# Refining a Nanobody Against an MIF4G Domain, One Substitution at a Time

The target is an MIF4G domain-containing protein from Rhabditida.

Target sequence: MSSISQYFDCRDRLRADHFRMWISFLSFVADLYANIGGGKDGELVNFVFQVFDYLLRAPILETLKIEELESLISALLSVGYDLERECPDQLALLKDLIRDAFIDVSEPWARKMILLLLELGASGWKLPAEANEYYFQQTTN

Starting nanobody, numbered sequentially along the chain: EVQLVESGGGVVQPGGSLRLSCVASRIIISGYSMAWYRQTPGNQRDWLATIMKIGITIYADSVKGRFTVSRDNAKNTVYLQMNSLRPEDTALYYCRDLDNDYWGQGTLVTVSS

Here is the predicted structure of the unmutated complex.
């Protein structure tokens, strides 16, 4: 937990200067929550929400990289159901944040990816059938 | 020097179909998210479709249901299957690596009777 806190405290520097480590960190936080849950006192679930809050607000929202949005999509596919069961009030706030980010983002491809985050919440954390076919094929490689 | 080379453009009648190809060199496309754009004279390039490195596809509303993006990792190639083509689909079509911001030089699609 202290390592996660240290990486997150350096998030601006990691994102700017060590982007591969930043993307690996995003994946690690989601994977850890998926395997061990929220941790003591909900500590890990709070980091999951902090990552979304950081990425989906100005000024970071204005410069989002596609790999960051892919990490958010992958995270919700993996743990969205668990978050909804464990943290329904925080997840409701996250859905409001995603909705605001959809309104505010300028890049059309990013807007569609943020729309996909909203749709996952509405569909029980499943991809649409057409997207699911492609995603399923890629994950077997 | 990364290169993205589009091909498969041509002249087609309204309602027709075309498949565009984008062959990459000096990068391995399976590690990146690849997109298609189009441009008409005097306008900015419009985003059409993306295939993410994780395999998820997304589309602009103007082409959803008519266009399909896919890739063949063995051929290091991204495709855009275009069906039910309309005159307003006439444009120069570009492939783009969204992660590294590389662009191809474009392939022309003309839809006219």
């Amino acid at each position: 937990m202290s390592s996660i806190s240290q990486y997150f405290d350096c998030r601006d520097r990691l994102r700017a200067d060590h982007f591969r480590m930043w993307i690996s960190f995003l994946s690690f936080v989601a994977d850890l929550y998926a395997n061990i849950g929220g941790g003591k006192d909900g500590e890990l679930v709070n980091f999951v929400f902090q990552v979304f809050d950081y990425l989906l607000r100005a000024p970071i929202l204005e410069t989002l990289k596609i790999e960051e949005l892919e990490s958010l999509i992958s995270a919700l596919l993996s743990v969205g159901y668990d978050l909804e069961r464990e943290c329904p009030d925080q997840l409701a706030l996250l859905k409001d944040l995603i909705r605001d980010a959809f309104i505010d983002v300028s890049e059309p491809w990013a807007r569609k990816m943020i729309l996909l985050l909203l749709e996952l919440g509405a569909s029980g954390w499943k991809l649409p059938a057409e997207a699911n076919e492609y995603y399923f094929q890629q994950t077997t490689n | 020097e990364v290169q993205l080379v589009e091909s498969g453009g041509g002249v087609v009648q309204p309602g027709g179909s075309l498949r565009l190809s984008c062959v990459a060199s000096r990068i391995i496309i399976s590690g990146y998210s690849m997109a298609w754009y189009r441009q008409t004279p005097g306008n900015q390039r419009d985003w059409l479709a993306t295939i993410m490195k994780i395999g998820i596809t997304i589309y602009a509303d103007s082409v959803k249901g008519r266009f399909t993006v896919s890739r063949d990792n063995a051929k290091n190639t991204v495709y855009l299957q275009m069906n039910s083509l309309r005159p307003e689909d006439t444009a120069l079509y570009y492939c783009r690596d969204l992660d590294n911001d590389y662009w191809g030089q474009g392939t022309l699609v003309t839809v006219s009777s």

Every structure and every binding effect described here is a prediction computed from models, not a laboratory measurement.

## The second loop beside Glu67 and Glu70

The first round makes the substitution Lys53 to Arg in the starting design, which serves as the first baseline. The modelled interaction gets weaker, so Lys53 stays. This residue sits in the binder's second loop, CDR2, over two acidic target residues. Lys53 forms a salt bridge with the target's Glu67, and its backbone hydrogen-bonds to Glu70, though its charge also lies near the target's Arg20. Arg53 keeps the backbone bond but moves its salt bridge to Glu70, and Arg20 is no longer close. One ion pair replaces another and a like-charge contact disappears, so the contacts don't explain the loss.

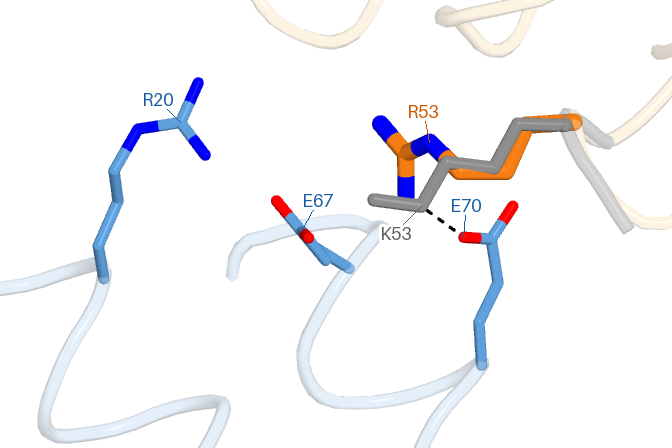
Lys53 to Arg, with the binder's old side chain in gray, the new one in orange, and the target's Arg20, Glu67 and Glu70 in blue. Here and below, any dashes link polar atoms that lie close in one sampled model; only those that persist from model to model count as bonds in the text.

The next round pairs Thr50 to Asp with Tyr59 to Val, both in CDR2. Together they are predicted to impair binding severely, and the baseline is unchanged. Before the change, Thr50 lightly touches the target's Ile66 and Trp109, while Tyr59 grazes Lys112. Afterwards the model no longer places the binder reliably, so there are no new contacts to interpret. A negative charge is probably a poor match for the largely greasy surface of Ile66 and Trp109, but the pair was tested together, and the blame can't be divided.

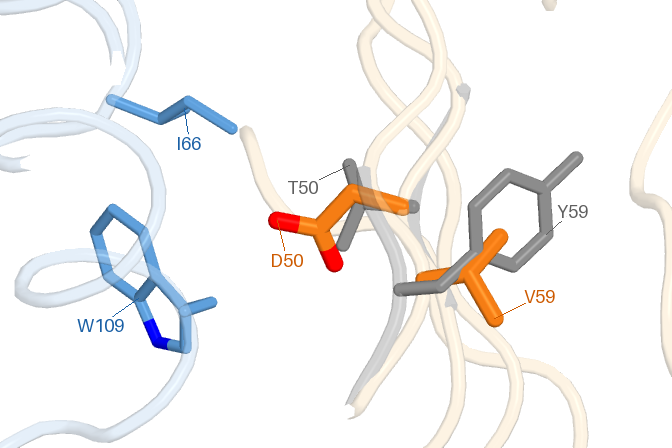
Thr50 to Asp and Tyr59 to Val, laid onto the earlier design's pose, with the target's Ile66 and Trp109.

## The first and third loops around Ile66

This round combines Ser33 to Ala in the first loop, CDR1, with Asp99 to Asn in the third, CDR3. The pair is predicted to improve binding, and both substitutions are carried forward into a new baseline. Ser33 rests against the target's Ile66 and hydrogen-bonds to Glu70; Ala33 keeps the first contact and gives up the second. Asp99 holds its negative charge close to the target's Glu67, which is also negative. Asn99 is neutral, touches Ile66 and Glu67, and hydrogen-bonds to Glu67. Elsewhere, Lys53 loses its salt bridge with Glu67 and moves away from Arg20. Relief of the repulsion at position 99 is a likely contributor, but neither substitution was tried alone.

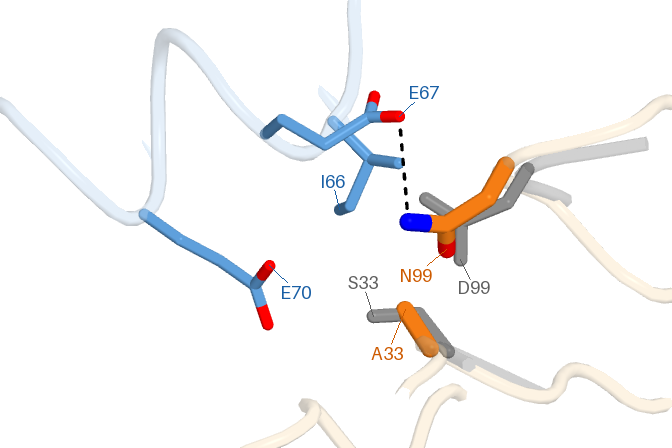
Ser33 to Ala and Asp99 to Asn, with the target's Ile66, Glu67 and Glu70.

On this new baseline, the next round tries Ile58 to Phe, near the end of CDR2. It is expected to reduce affinity, so Ile58 remains. Ile58 lies against the target's Trp109, Lys112 and Met113. Phe58 keeps Lys112 and Met113 and reaches Leu116, but leaves Trp109. At the same time, the backbone of Lys53 loses its hydrogen bond to Glu70. The larger ring may gain its new neighbor at the expense of contacts around it.

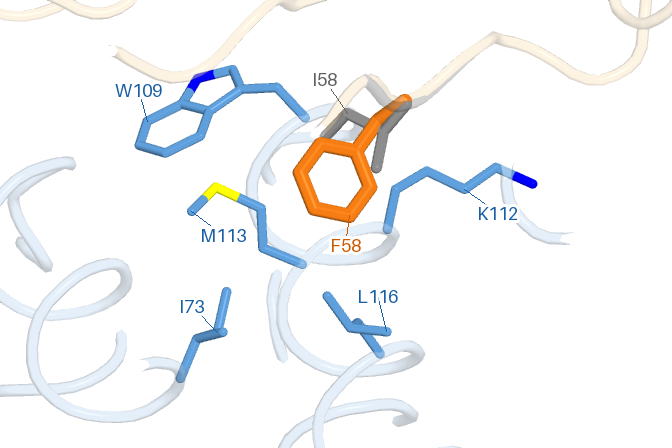
Ile58 to Phe, with the target's Ile73, Trp109, Lys112, Met113 and Leu116.

Attention returns to CDR1 with Ala33 to Thr. This is predicted to destabilize the complex strongly, and Ala33 is kept. Ala33 is a small side chain resting on the target's Ile66. With Thr33, the model finds no trustworthy placement for the binder. Thr is bulkier than either Ala or the original Ser, so a shortage of room beside Ile66 is a reasonable inference, though without a reliable pose it can't be checked.

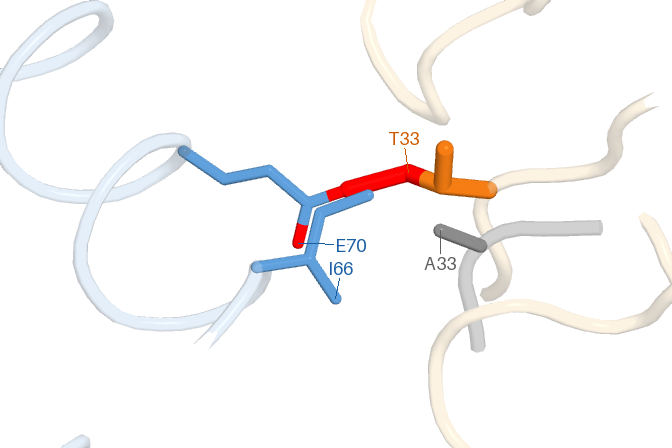
Ala33 to Thr, with the target's Ile66 and Glu70.

## The middle and tip of the second loop

Here Met52 to Lys is combined with Gly55 to Gln. The result is a large predicted loss, and neither substitution is retained. Met52 sits in the middle of CDR2, touching the target's Glu70, Ile73 and Met113, while Gly55, at the loop's tip, lightly meets Tyr134 and Tyr135. The double variant has no dependable modelled pose. Replacing greasy Met52 with a charged side chain plausibly sacrifices a good match to Ile73 and Met113, but the larger side chain at position 55 could matter as well.

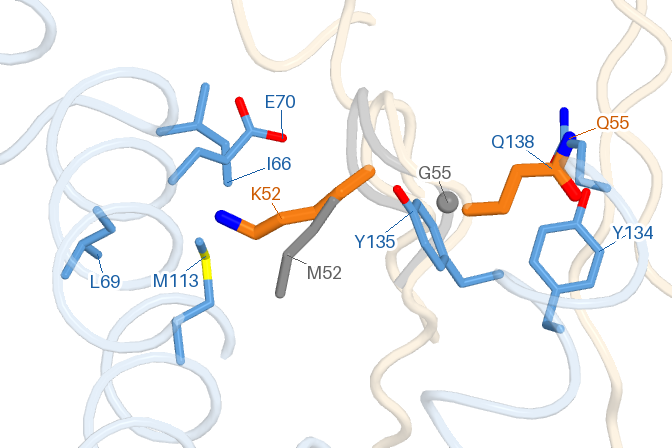
Met52 to Lys and Gly55 to Gln, laid onto the earlier design's pose, with the target's Ile66, Leu69, Glu70, Met113, Tyr134, Tyr135 and Gln138.

The following round tests Ile54 to Asn, next to that tip. It is predicted to weaken the interaction, and the baseline stands. Ile54 makes only slight contact with the target's Glu70 and Ser74, and Asn54 keeps just a light touch on Ser74. The whole binder also shifts in the model, and Ile58 loses its contact with Trp109. Swapping a greasy side chain for a polar one may suit this position poorly, even though the direct contact is small.

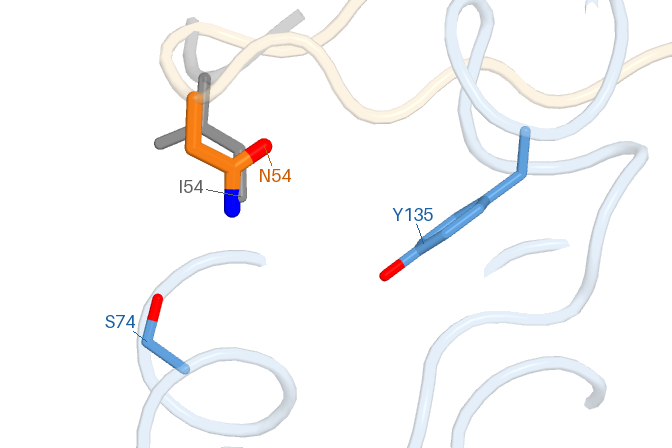
Ile54 to Asn, with the target's Ser74 and Tyr135.

One position along, Gly55 to Arg is tried by itself. The modelled complex becomes less stable, so Gly55 stays. Gly55 has no side chain beyond a hydrogen and only brushes the target's Tyr134 and Tyr135. Arg55 makes fuller contact with Tyr134 and Gln138. The variant therefore touches more of the target and still does worse, which the contacts alone don't explain. The cost of fitting a long, charged side chain at the tip is one possibility.

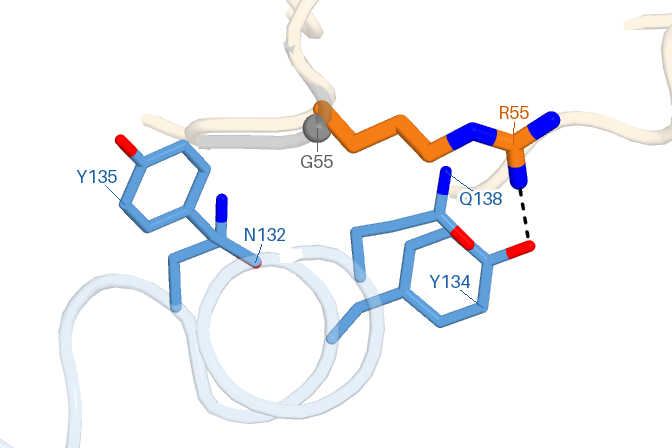
Gly55 to Arg, with the target's Asn132, Tyr134, Tyr135 and Gln138.

## The third loop and its neighbor at position 54

Back in CDR3, the substitution is Asn99 to Trp. It is predicted to impair binding severely, and Asn99 is kept. In the baseline, Asn99 touches the target's Ile66 and Glu67 and hydrogen-bonds to Glu67. With Trp99, no reliable pose emerges, so the fate of those contacts is unknown. Trp is far larger than Asn, and the simplest inference is that this part of the interface has no room for it.

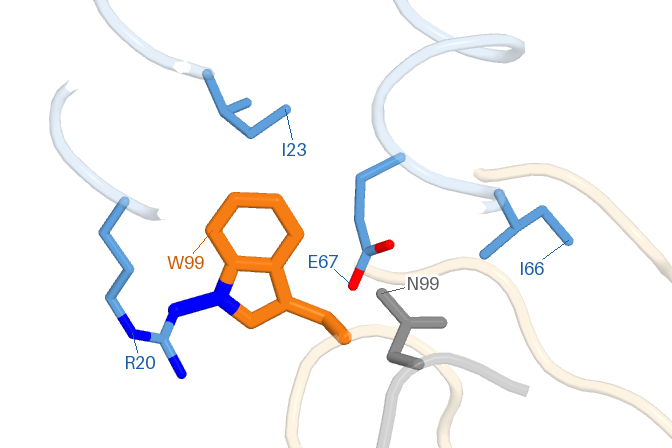
Asn99 to Trp, with the target's Arg20, Ile23, Ile66 and Glu67.

Position 54 is then revisited with Ile54 to Leu. The predicted affinity is essentially unchanged, and the baseline keeps Ile54. Leu54 retains the light contacts with the target's Glu70 and Ser74 and adds a similarly slight one with Tyr135. Leu and Ile are equally greasy and nearly the same size, which fits the neutral result. Set beside the Asn54 variant, it suggests that greasy character matters more here than exact shape.

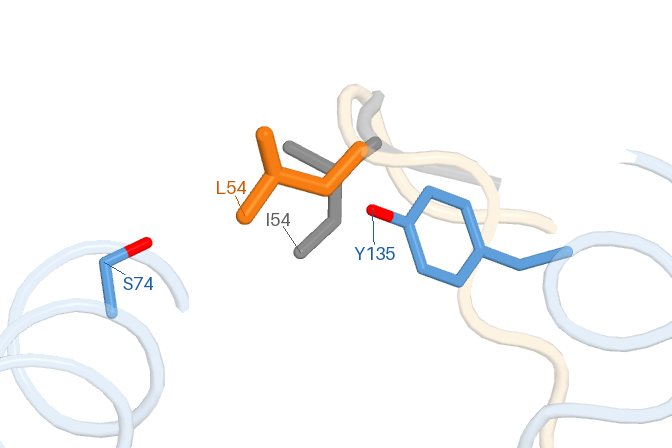
Ile54 to Leu, with the target's Ser74 and Tyr135.

The next substitution, Leu98 to Met, is in CDR3. It is predicted to stabilize the complex, and Met98 joins the baseline. Leu98 lies against the target's Ile66 and Trp109, and Met98 touches the same two residues. Nearby, Asn99 drops its contact with Ile66 but still touches Glu67. The list of contacts gives no clear reason for the gain. What can be said is that Met preserves the greasy character that Ile66 and Trp109 call for.

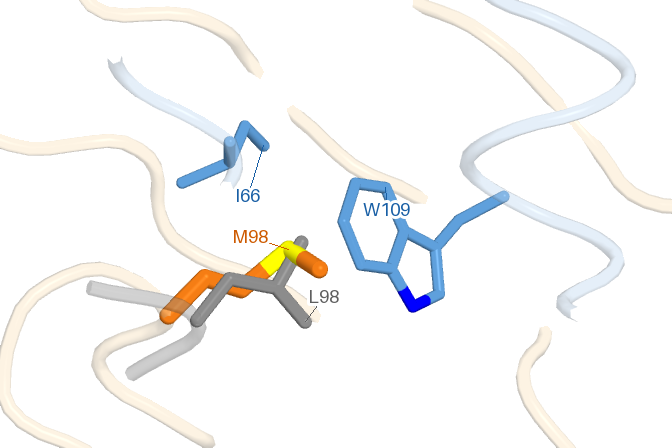
Leu98 to Met, with the target's Ile66 and Trp109.

## The second loop from Leu127 to Lys112

With Met98 in place, Ile56 to Phe is tested in CDR2. It is expected to reduce affinity, so Ile56 is retained. Ile56 nestles against the target's Leu116 and Leu127. Phe56 touches both and adds Ile73, Leu120, Pro128 and Ala131, yet the binder shifts in the model. More greasy contact at one position doesn't guarantee a better complex; here the larger ring may disturb the arrangement that serves the rest of the interface.

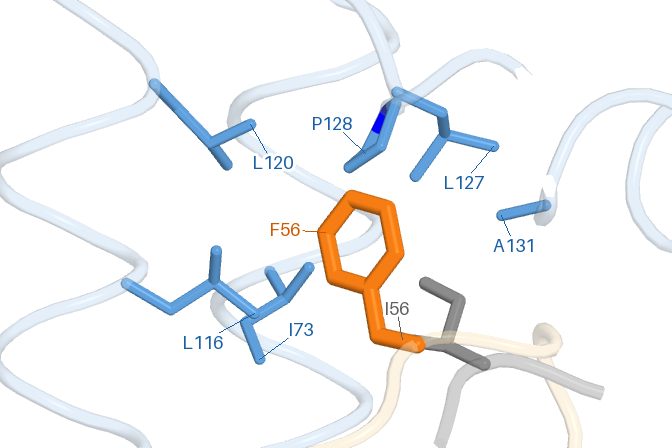
Ile56 to Phe, with the target's Ile73, Leu116, Leu120, Leu127, Pro128 and Ala131.

Now Met52 to Leu is paired with Ile58 to Phe. The two together leave the predicted binding about where it was, and the baseline doesn't change. Leu52 keeps the target's Glu70 and Met113 but exchanges Ile73 for Ile66. Phe58 keeps Lys112 and Met113 and adds Leu116. The backbone hydrogen bond from Lys53 to Glu70 is lost again, this time without a clear penalty. All the side chains involved are greasy, which may be why the trade comes out even.

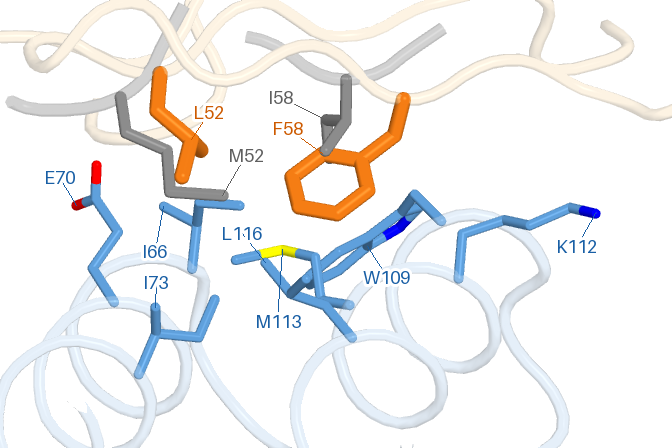
Met52 to Leu and Ile58 to Phe, with the target's Ile66, Glu70, Ile73, Trp109, Lys112, Met113 and Leu116.

The next pair is Gly55 to Phe and Tyr59 to Trp. The modelled interaction gets weaker, and both original residues stay. Gly55 barely meets the target's Tyr134, whereas Phe55 contacts Tyr135 and Thr139. Tyr59 only grazes Lys112, whereas Trp59 reaches Tyr134. Two large aromatic side chains thus gain contacts without a predicted benefit. Their bulk may be costly, but the round can't show which one matters more.

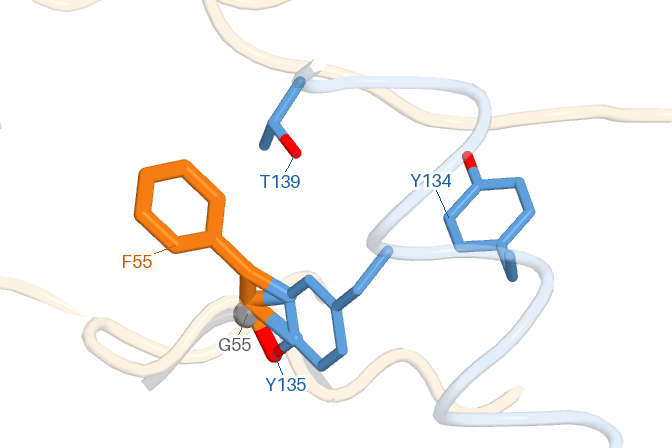
Gly55 to Phe, with the target's Tyr134, Tyr135 and Thr139.

Ile58 to Phe now gets a round of its own on the Met98 baseline. The predicted binding is about the same, so Ile58 remains. Phe58 again keeps the target's Lys112 and Met113 and adds Leu116. Unlike in the earlier test with Leu98, there is no contact with Trp109 to lose, and the Lys53 backbone bond survives. That difference may explain why the same substitution was harmful before and is neutral now: its effect depends on its surroundings.

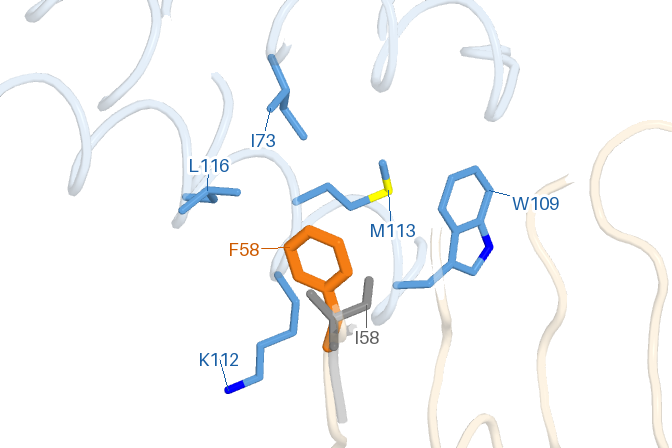
Ile58 to Phe on the Met98 baseline, with the target's Ile73, Trp109, Lys112, Met113 and Leu116.

The substitution Ile51 to Pro follows, at the start of CDR2. It is predicted to impair binding, and Ile51 is kept. Ile51 only skims the target's Tyr134, and Pro51 has no lasting contact at all, while Lys53 gains a contact with Glu70. So small a change at the surface doesn't account for the loss. Pro is unusually rigid, so the effect may arise within the loop itself.

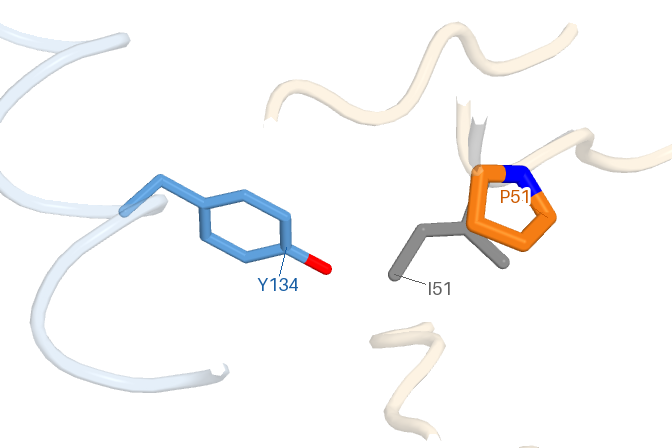
Ile51 to Pro, with the target's Tyr134.

Another pair joins Met52 to Tyr with Ile58 to Leu. This brings a large predicted loss of affinity, and the baseline holds. Tyr52 touches the target's Ile66, Glu70 and Met113 but not Ile73; Leu58 still meets Lys112 and Met113. The binder shifts, and the Lys53 backbone bond to Glu70 disappears. Leu52 made the same contacts as Tyr52, and lost the same bond, at no clear cost, so contacts alone don't explain this result. Tyr's larger, more polar side chain is a possible cause, but the pair leaves that open.

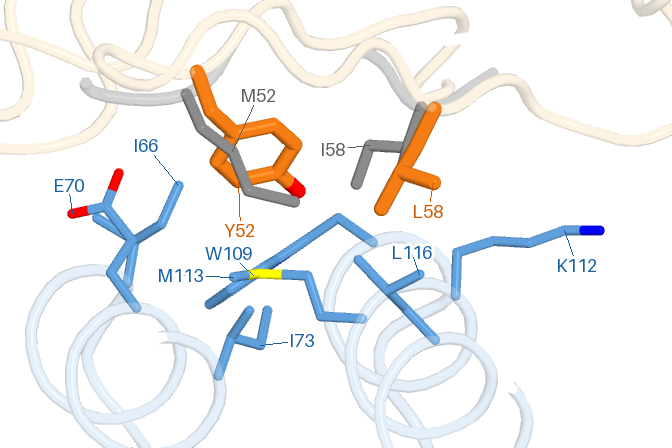
Met52 to Tyr and Ile58 to Leu, with the target's Ile66, Glu70, Ile73, Trp109, Lys112, Met113 and Leu116.

The best design overall combines Ser33 to Ala, Asp99 to Asn and Leu98 to Met, and its predicted gain over the starting nanobody is large.

Final nanobody: EVQLVESGGGVVQPGGSLRLSCVASRIIISGYAMAWYRQTPGNQRDWLATIMKIGITIYADSVKGRFTVSRDNAKNTVYLQMNSLRPEDTALYYCRDMNNDYWGQGTLVTVSS

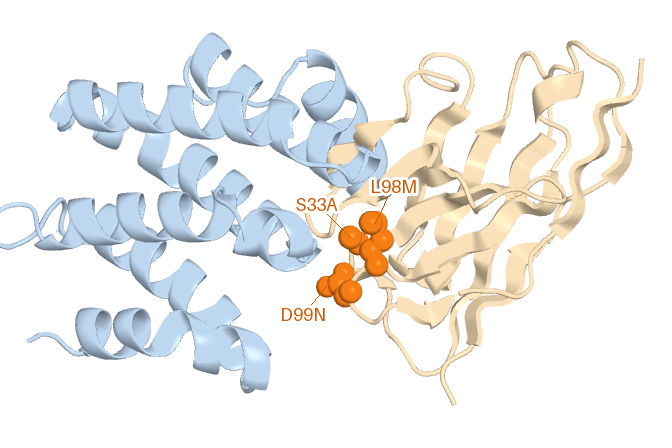
The whole final complex, with the target in pale blue, the binder in pale orange, and the side chains that differ from the start as orange spheres.

## What this target wants from a binder

The predictions favor a compact, mostly greasy center. Against the target's Ile66 and Trp109, they favor Met at position 98 over Leu. Position 33, also on Ile66, appears to need something small: Ala works well, while Thr is strongly disfavored. Whether Ala itself beats Ser is unsettled, because that change came together with Asn99.

Beside Glu67, the predictions favor a modest, neutral side chain. Asn99 avoids the negative charge of Asp, and Trp is a poor choice there. Lys53 is preferred to Arg, and in the final model its backbone hydrogen-bonds to Glu70.

Along the second loop, greasy side chains of moderate size do best. Met52 meets Ile73 and Met113; Leu seems tolerable there, while Lys and Tyr appear only in pairs that fare badly. Ile54 can become Leu but not Asn without a predicted loss. Ile56 suits Leu116 and Leu127 better than Phe does. Ile58 suits Lys112 and Met113, with Phe acceptable only in the Met98 setting. At the tip, Gly55 is best left alone: Arg weakens the modelled complex, and the pairs containing Gln or Phe also do worse. Pro at position 51 is best avoided, as is the combination of Asp50 and Val59.

The framework contributes too, although no round tests it. In the final model, Trp47 covers Pro108, Trp109 and Lys112, while Asp61 pairs with the target's Lys112 and Lys64 with its Glu130, so these residues are sensible ones to preserve.

The broader lesson is that added contact is not the same as predicted improvement. Several larger side chains touch more of the target and still fare worse. Matching charge, polarity and size to each spot is the safer guide.